# Side-chain requirements for a nanobody against a Eubacteriales regulator

A surface that mixes carboxylates, exposed backbone and nonpolar side chains poses a chemical problem: a binder must cover the hydrophobic parts while replacing the water it strips from the polar ones. Here that surface belonged to a predicted transcriptional regulator from Eubacteriales. All structures and mutational effects were computed, and none was measured experimentally.

Target sequence: MGENTIGDSEYKLMELIWEYAPIASGELSNMCEMIHGWKKTTVYTMLKRLADKGFIRNEKSMITFIVGREQMQQQQSEELVTKNFKGSLPMFVNAFLGNGKKMSKEDAARLIDMIEEHTEE

Starting nanobody: QVQLQESGGGLVQPGGSLRLSCAASGRTVSTDVSSWFRQAPGKEREFVATANGLSGRTFYADSVQGRFTVSRDNAKNTVYLQMNSLKPEDTAVYYCAIRDSSSTYSNSVYWGQGTQVTVSS

Predicted starting complex, target first:
């Protein structure tokens, strides 16, 4: 994965930051210990990594986010398609549906509408 | 323009109670993330509490857990901090902060100007 993606544990931490920011890093580490069982040193290492990647800001232990949840979802999706499916959204969808998975007619209609709304005129 | 006005501070004896108010104009706070911070003279700003108006979840600093409670009155567009069993170490200027809960982009955090709480015999 590219430098602008995050792993599963970092995503779980971002979920708390999106939920509660602005918040102190100490309170985040307490929360992570209670919810996920992570040691405080692990949480501080992840916070530093997220800040270095430009996803959050840590100013005097006050944590805010730079990258929002929807923005992160878009970035992670784009990176996945670019890196693993040669930038082809159809290739990604085909792989996701490949083993006989079926989409409801309602979901299919919604996707068709969304695709039409995002096509070039 | 978004403006926040804290009120309800004052001088109180140890063991006493105060209710702080944060009245907002320029946006509806019903689904916002609302936070309280405090700053004592010569110290850095300290996290007190946060409440996500959309999810209903709250989180409190260890030093105030069980003594302080956040709440909201949507009709008055106001966020409250109920402070019970006050101690001299709770003496500080208290600030409210609000942020849109949508998490689409980084942090439009709005801050109030603060209200003084003094706990002294």
């Amino acid at each position: 994965m590219g430098e602008n993606t995050i792993g599963d544990s970092e995503y779980k931490l971002m979920e708390l930051i999106w939920e509660y920011a602005p918040i102190a890093s100490g309170e985040l580490s307490n929360m992570c210990e209670m919810i996920h069982g992570w040691k405080k040193t692990t949480v501080y290492t992840m916070l530093k990594r997220l800040a270095d990647k430009g996803f959050i800001r840590n100013e005097k232990s006050m944590i805010t986010f730079i990258v929002g949840r929807e923005q992160m979802q878009q970035q992670q999706s784009e990176e996945l398609v670019t890196k693993n499916f040669k930038g082809s959204l159809p290739m990604f969808v085909n792989a996701f549906l490949g083993n006989g998975k079926k989409m409801s007619k309602e979901d299919a209609a919604r996707l068709i509408d969304m695709i039409e709304e995002h096509t070039e005129e | 323009q978004v403006q926040l006005q804290e009120s309800g501070g004052g001088l109180v004896q140890p063991g006493g109670s105060l209710r702080l108010s944060c009245a907002a104009s320029g946006r509806t706070v019903s689904t916002d993330v609302s936070s309280w911070f405090r700053q004592a003279p010569g110290k850095e700003r300290e996290f007190v509490a946060t409440a996500n108006g959309l999810s209903g979840r709250t989180f409190y600093a260890d030093s105030v857990q069980g003594r302080f409670t956040v709440s909201r009155d949507n009709a008055k567009n106001t966020v409250y901090l109920q402070m019970n069993s006050l101690k001299p170490e709770d003496t500080a200027v208290y600030y409210c902060a609000i942020r849109d809960s949508s998490s689409t982009y980084s942090n439009s955090v709005y801050w109030g100007q603060g209200t003084q709480v003094t706990v002294s015999s």

Numbering is sequential along each chain, not by an antibody scheme, and residues belong to the nanobody unless labelled as the target's. Initially, the CDR2 loop met target E19 and Y20, CDR3 lay along target W18, F65 and their neighbours, and framework aromatics covered target P22, I23 and M62. Each candidate was made from, and compared with, the best design so far, termed the template.

## 1. T31D

T31D in CDR1 left predicted binding essentially unchanged. Neither threonine nor aspartate made a persistent target contact, so the added charge probably lay outside the interface. The template was kept.

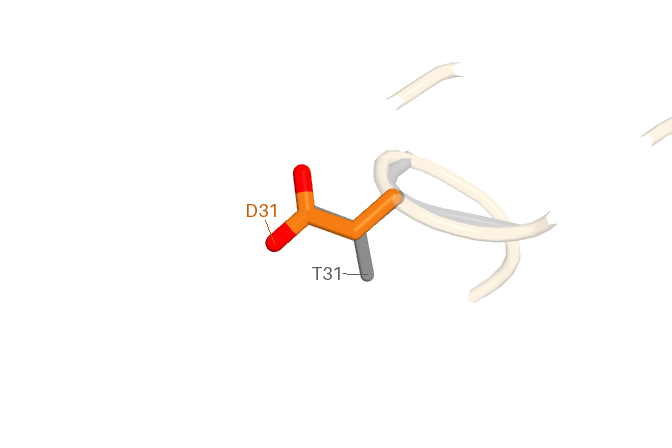
T31D, with the old side chain gray and the new one orange; target residues, blue in close-ups, were too distant to draw. These views use one predicted model apiece and draw its polar contacts as dashes; the text goes by what most predictions agree on, which may be fewer bonds.

## 2. S35Y

With S35Y in CDR1, predicted affinity was much lower. The serine had grazed target Y20 and P22, whereas the tyrosine candidate could not be placed reliably. The space there was probably too small for a ring.

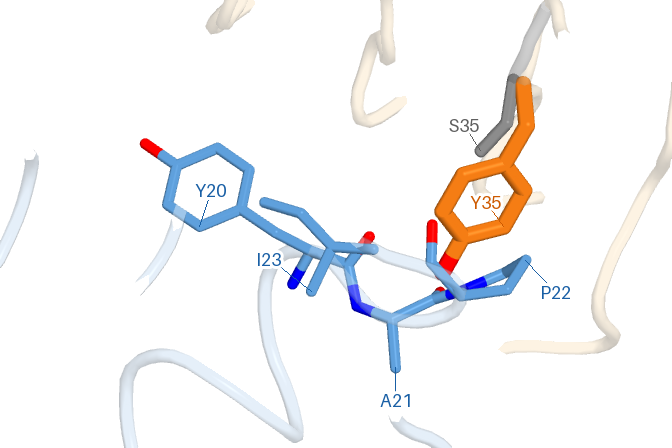
S35Y, overlaid on the template pose beside target Y20, A21, P22 and I23.

## 3. T50K and S55K

The CDR2 mutations T50K and S55K gave a far poorer predicted binder. T50 had rested against target Y20 and hydrogen-bonded to its backbone, while S55 had hydrogen-bonded to target E19. No dependable complex emerged. Lysine can complement glutamate, but may have been too long for these close contacts.

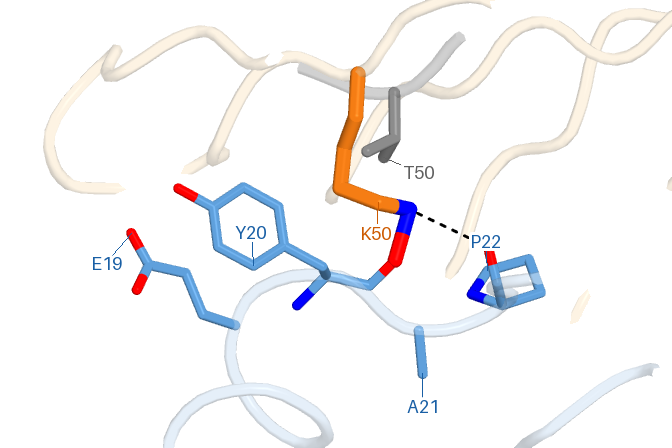
T50K with target E19, Y20, A21 and P22.

## 4. N52S and R57K

Predicted affinity decreased with N52S and R57K in CDR2. N52 had hydrogen-bonded to the backbone of target E19, and R57 had formed a salt bridge with that glutamate while leaning on target Y20. The new binding geometry was uncertain. Serine may have fallen short of the backbone, although the two effects were not separated.

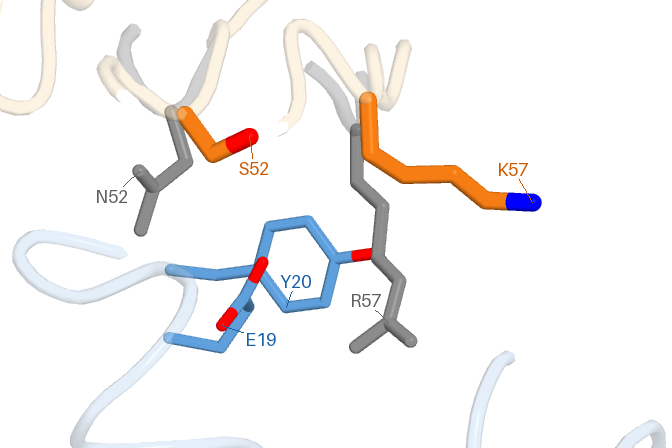
N52S and R57K, overlaid on the template pose beside target E19 and Y20.

## 5. N107G

N107G in CDR3 improved predicted binding. The asparagine had lain against target T64, whereas glycine only brushed target F65. These contacts did not explain the gain; glycine may have allowed a more favorable loop conformation. This candidate became the template.

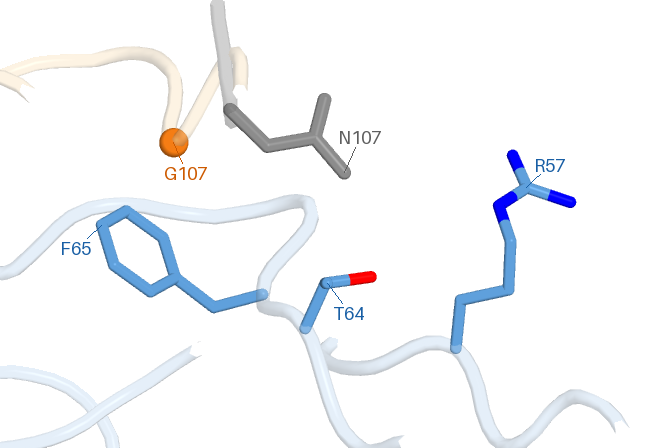
N107G with the target's R57, T64 and F65.

## 6. N52S and S55D

The candidate carrying N52S and S55D was predicted to bind much more weakly. Both original CDR2 residues had hydrogen-bonded to target E19, and no reliable placement survived their exchange. Aspartate plausibly repelled the glutamate, compounding any cost of shortening residue 52.

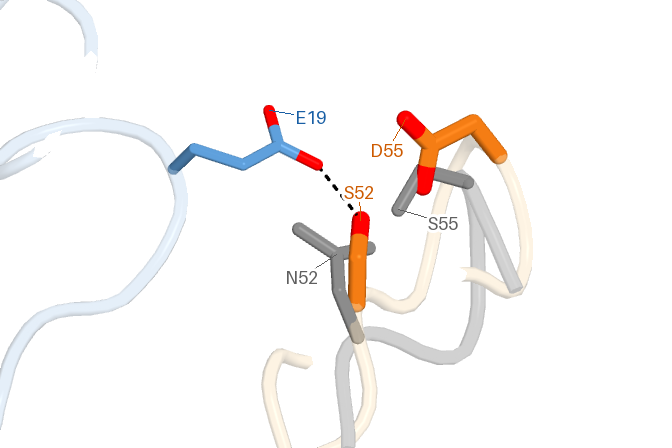
N52S and S55D with target E19.

## 7. S103G and G107N

Combining S103G with the reversion G107N in CDR3 greatly reduced predicted binding. Residue 103 kept its backbone hydrogen bond to target R69 but lost its packing against target W18 and F65. N107 now met target F65, while T104 lost its packing against target E70. Both the lost packing and the removal of G107 may have contributed.

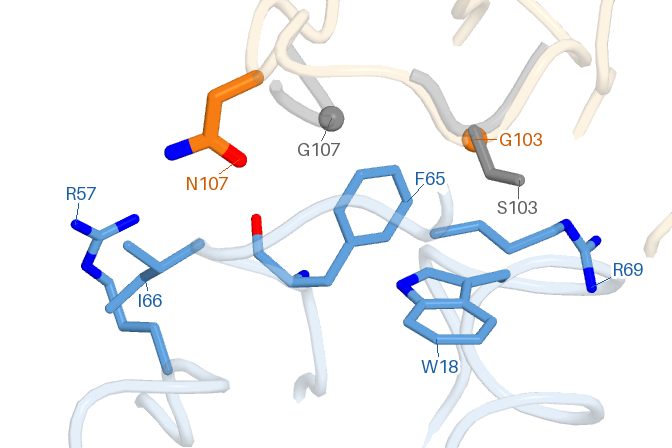
S103G and G107N with the target's W18, R57, F65, I66 and R69.

## 8. T104S and G107N

Predicted affinity was lower for T104S with G107N. In CDR3, S104 still touched target E70 but lacked the threonine's backbone hydrogen bonds to target E70 and Q71. N107 only skimmed the target's R57 and F65. The missing backbone bonds suggested a shifted loop, which either mutation could have caused.

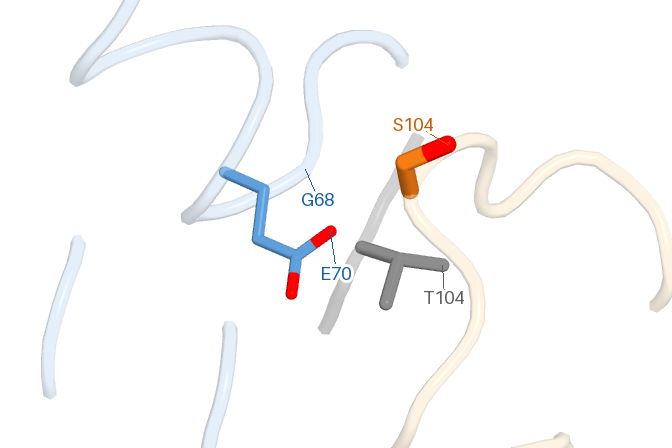
T104S with target G68 and E70.

## 9. S34A and R57K

S34A in CDR1 and R57K in CDR2 produced a better predicted binder. Residue 34 made no lasting target contact in either form. In the template, R57 had packed only against target Y20; lysine lay against target E19 as well, keeping a positive charge near the carboxylate, although N52 lost its own packing there. Neither mutation could be credited alone, and both entered the template.

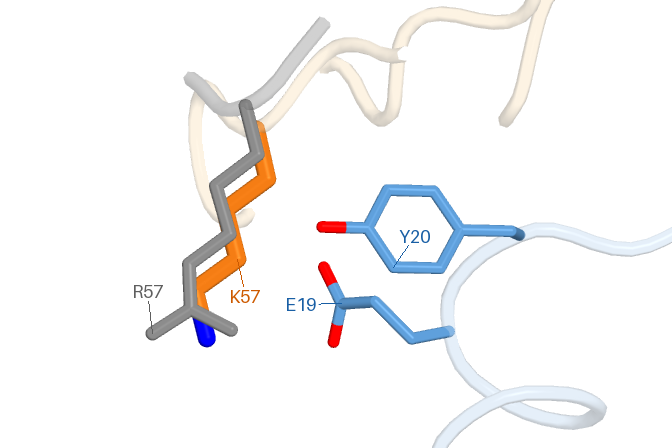
R57K with target E19 and Y20.

## 10. T50Y and K57F

Predicted affinity decreased sharply with T50Y and K57F in CDR2. T50 had hydrogen-bonded to the backbone of target Y20, and K57 had rested on target E19 and Y20. The aromatic pair yielded no credible complex, perhaps through crowding at position 50 and the loss of a cation beside the glutamate.

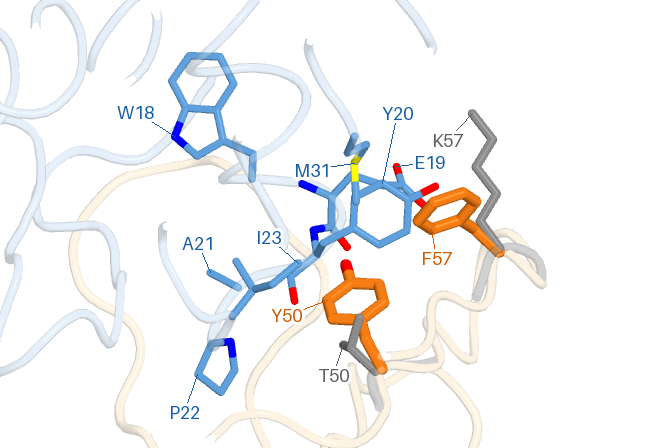
T50Y and K57F, overlaid on the template pose beside target W18 through I23 and M31.

## 11. R99Y and S106T

The CDR3 pair R99Y and S106T made a much poorer predicted binder. R99 had hydrogen-bonded to the backbone of target W18 and A21 and lain against target F65, whereas S106 had only grazed target F65 and I66. The candidate's placement was unresolved. Losing arginine seemed the likelier cause, since tyrosine cannot reproduce its array of donors.

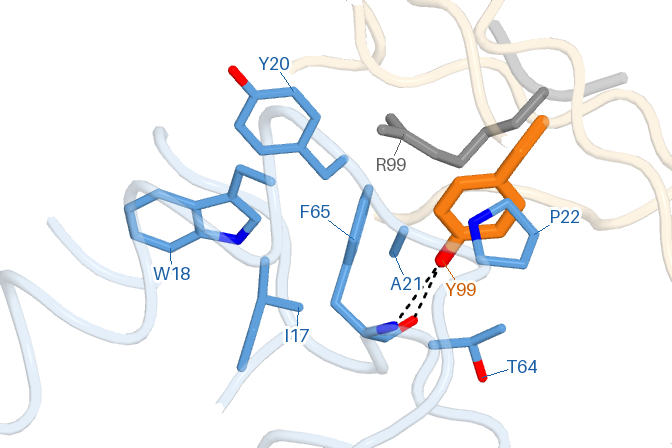
R99Y with target I17, W18, Y20, A21, P22, T64 and F65.

## 12. T58I

Predicted affinity was about the same with T58I in CDR2. Both side chains made only glancing contact with target Y20, suggesting that the hydroxyl mattered little. The mutation was not retained.

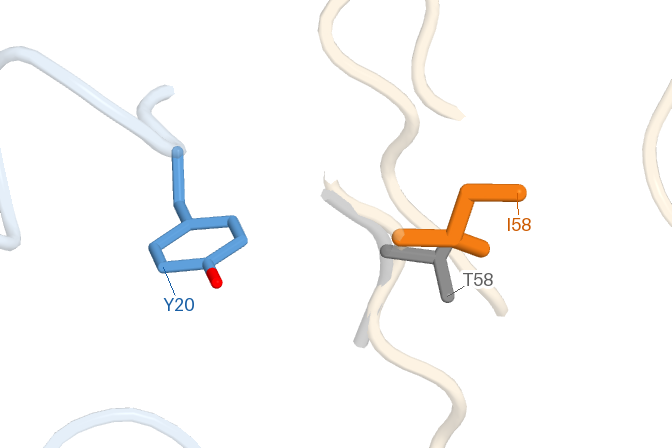
T58I with target Y20.

## 13. Y105A and S108Q

With Y105A and S108Q in CDR3, predicted affinity increased. Y105 had packed against target Q71 and shared a backbone hydrogen bond with target G68; alanine merely brushed target F65 and G68. Residue 108 had no stable target contact before or after. S103 left target W18 and switched its backbone hydrogen bond from target R69 to E70, while T104 lost its bond to target Q71. The loop apparently resettled, but the contacts did not clearly explain the gain. Both mutations joined the template.

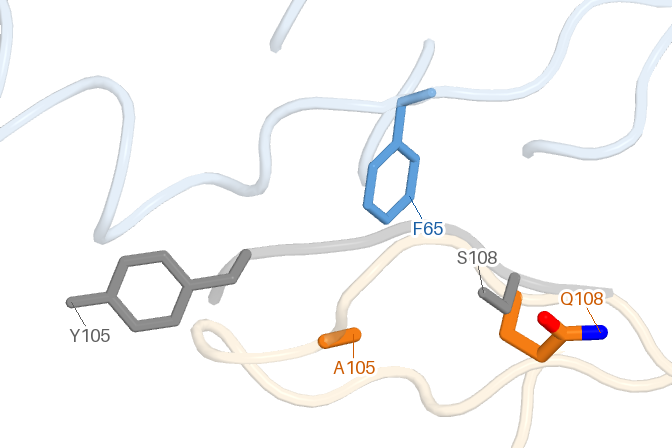
Y105A and S108Q near target F65, with the previous binder overlaid on the new pose.

## 14. S55G

S55G in CDR2 reduced predicted binding. Removing the hydroxyl abolished the hydrogen bond to target E19, and T50 lost its bond to the backbone of target Y20. Packing also shifted: S35 and F37 lost contacts with target P22 and I23, while E44 and R99 gained them with target K60 and A21, respectively. The serine may therefore have helped position the wider interface.

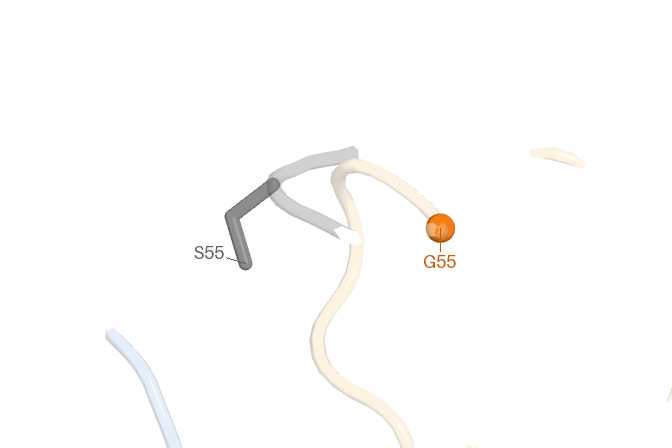
S55G, with the previous binder overlaid on the new pose and no target residue near enough to draw.

## 15. T50I and N52Y

The nanobody bearing T50I and N52Y in CDR2 was predicted to bind far more weakly. T50 had hydrogen-bonded to the backbone of target Y20, and N52 to both backbone and side chain of target E19. No trustworthy arrangement was found. Isoleucine lacks a hydroxyl and tyrosine is much bulkier than asparagine, so either could have disrupted this network.

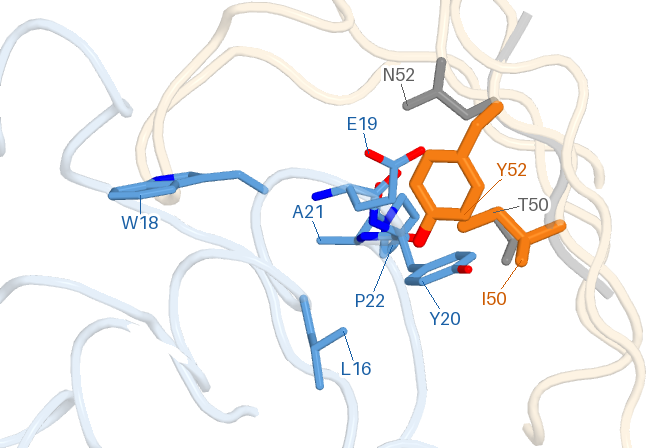
N52Y and T50I, overlaid on the template pose beside target L16 and W18 through P22.

## What the predictions favored

Candidate 13 was best overall, carrying S34A, R57K, Y105A, N107G and S108Q. Its predicted affinity was much higher than that of the starting nanobody, and its interface was modelled with moderate confidence.

Final sequence: QVQLQESGGGLVQPGGSLRLSCAASGRTVSTDVASWFRQAPGKEREFVATANGLSGKTFYADSVQGRFTVSRDNAKNTVYLQMNSLKPEDTAVYYCAIRDSSSTASGQVYWGQGTQVTVSS

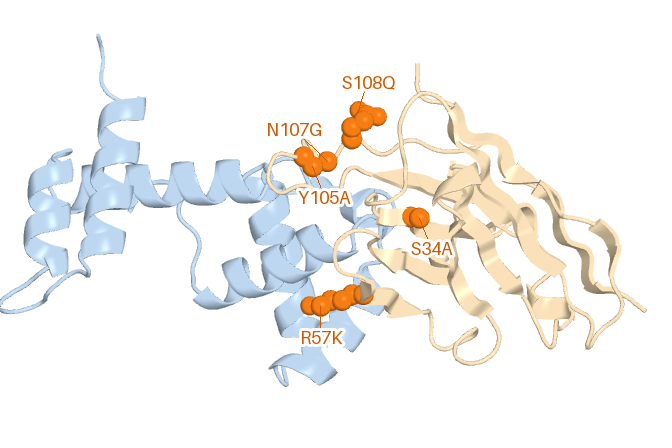
The final complex, with the target pale blue, the nanobody pale orange and side chains that differ from the start as orange spheres.

The predictions favored a polar network along target W18 through P22. Compact hydrogen-bonding side chains at S35, T50, N52 and S55 suited this stretch, together with R99 reaching its backbone and a cation, K57, beside target E19. Around them, F37, F47, F59, V109 and W111 supplied hydrophobic packing on target Y20, P22, I23, M31 and M62, although these positions were never varied.

In CDR3, where S103 and T104 met target E70, the predictions preferred glycine at 107 and alanine at 105, the latter tested only with Q108. They disfavored a ring at 35 and loss of the hydroxyl at 55. Evidence from paired mutations also argued against larger residues at 50 or 52, serine at 52, either charge at 55, glycine at 103 and replacement of R99 by tyrosine.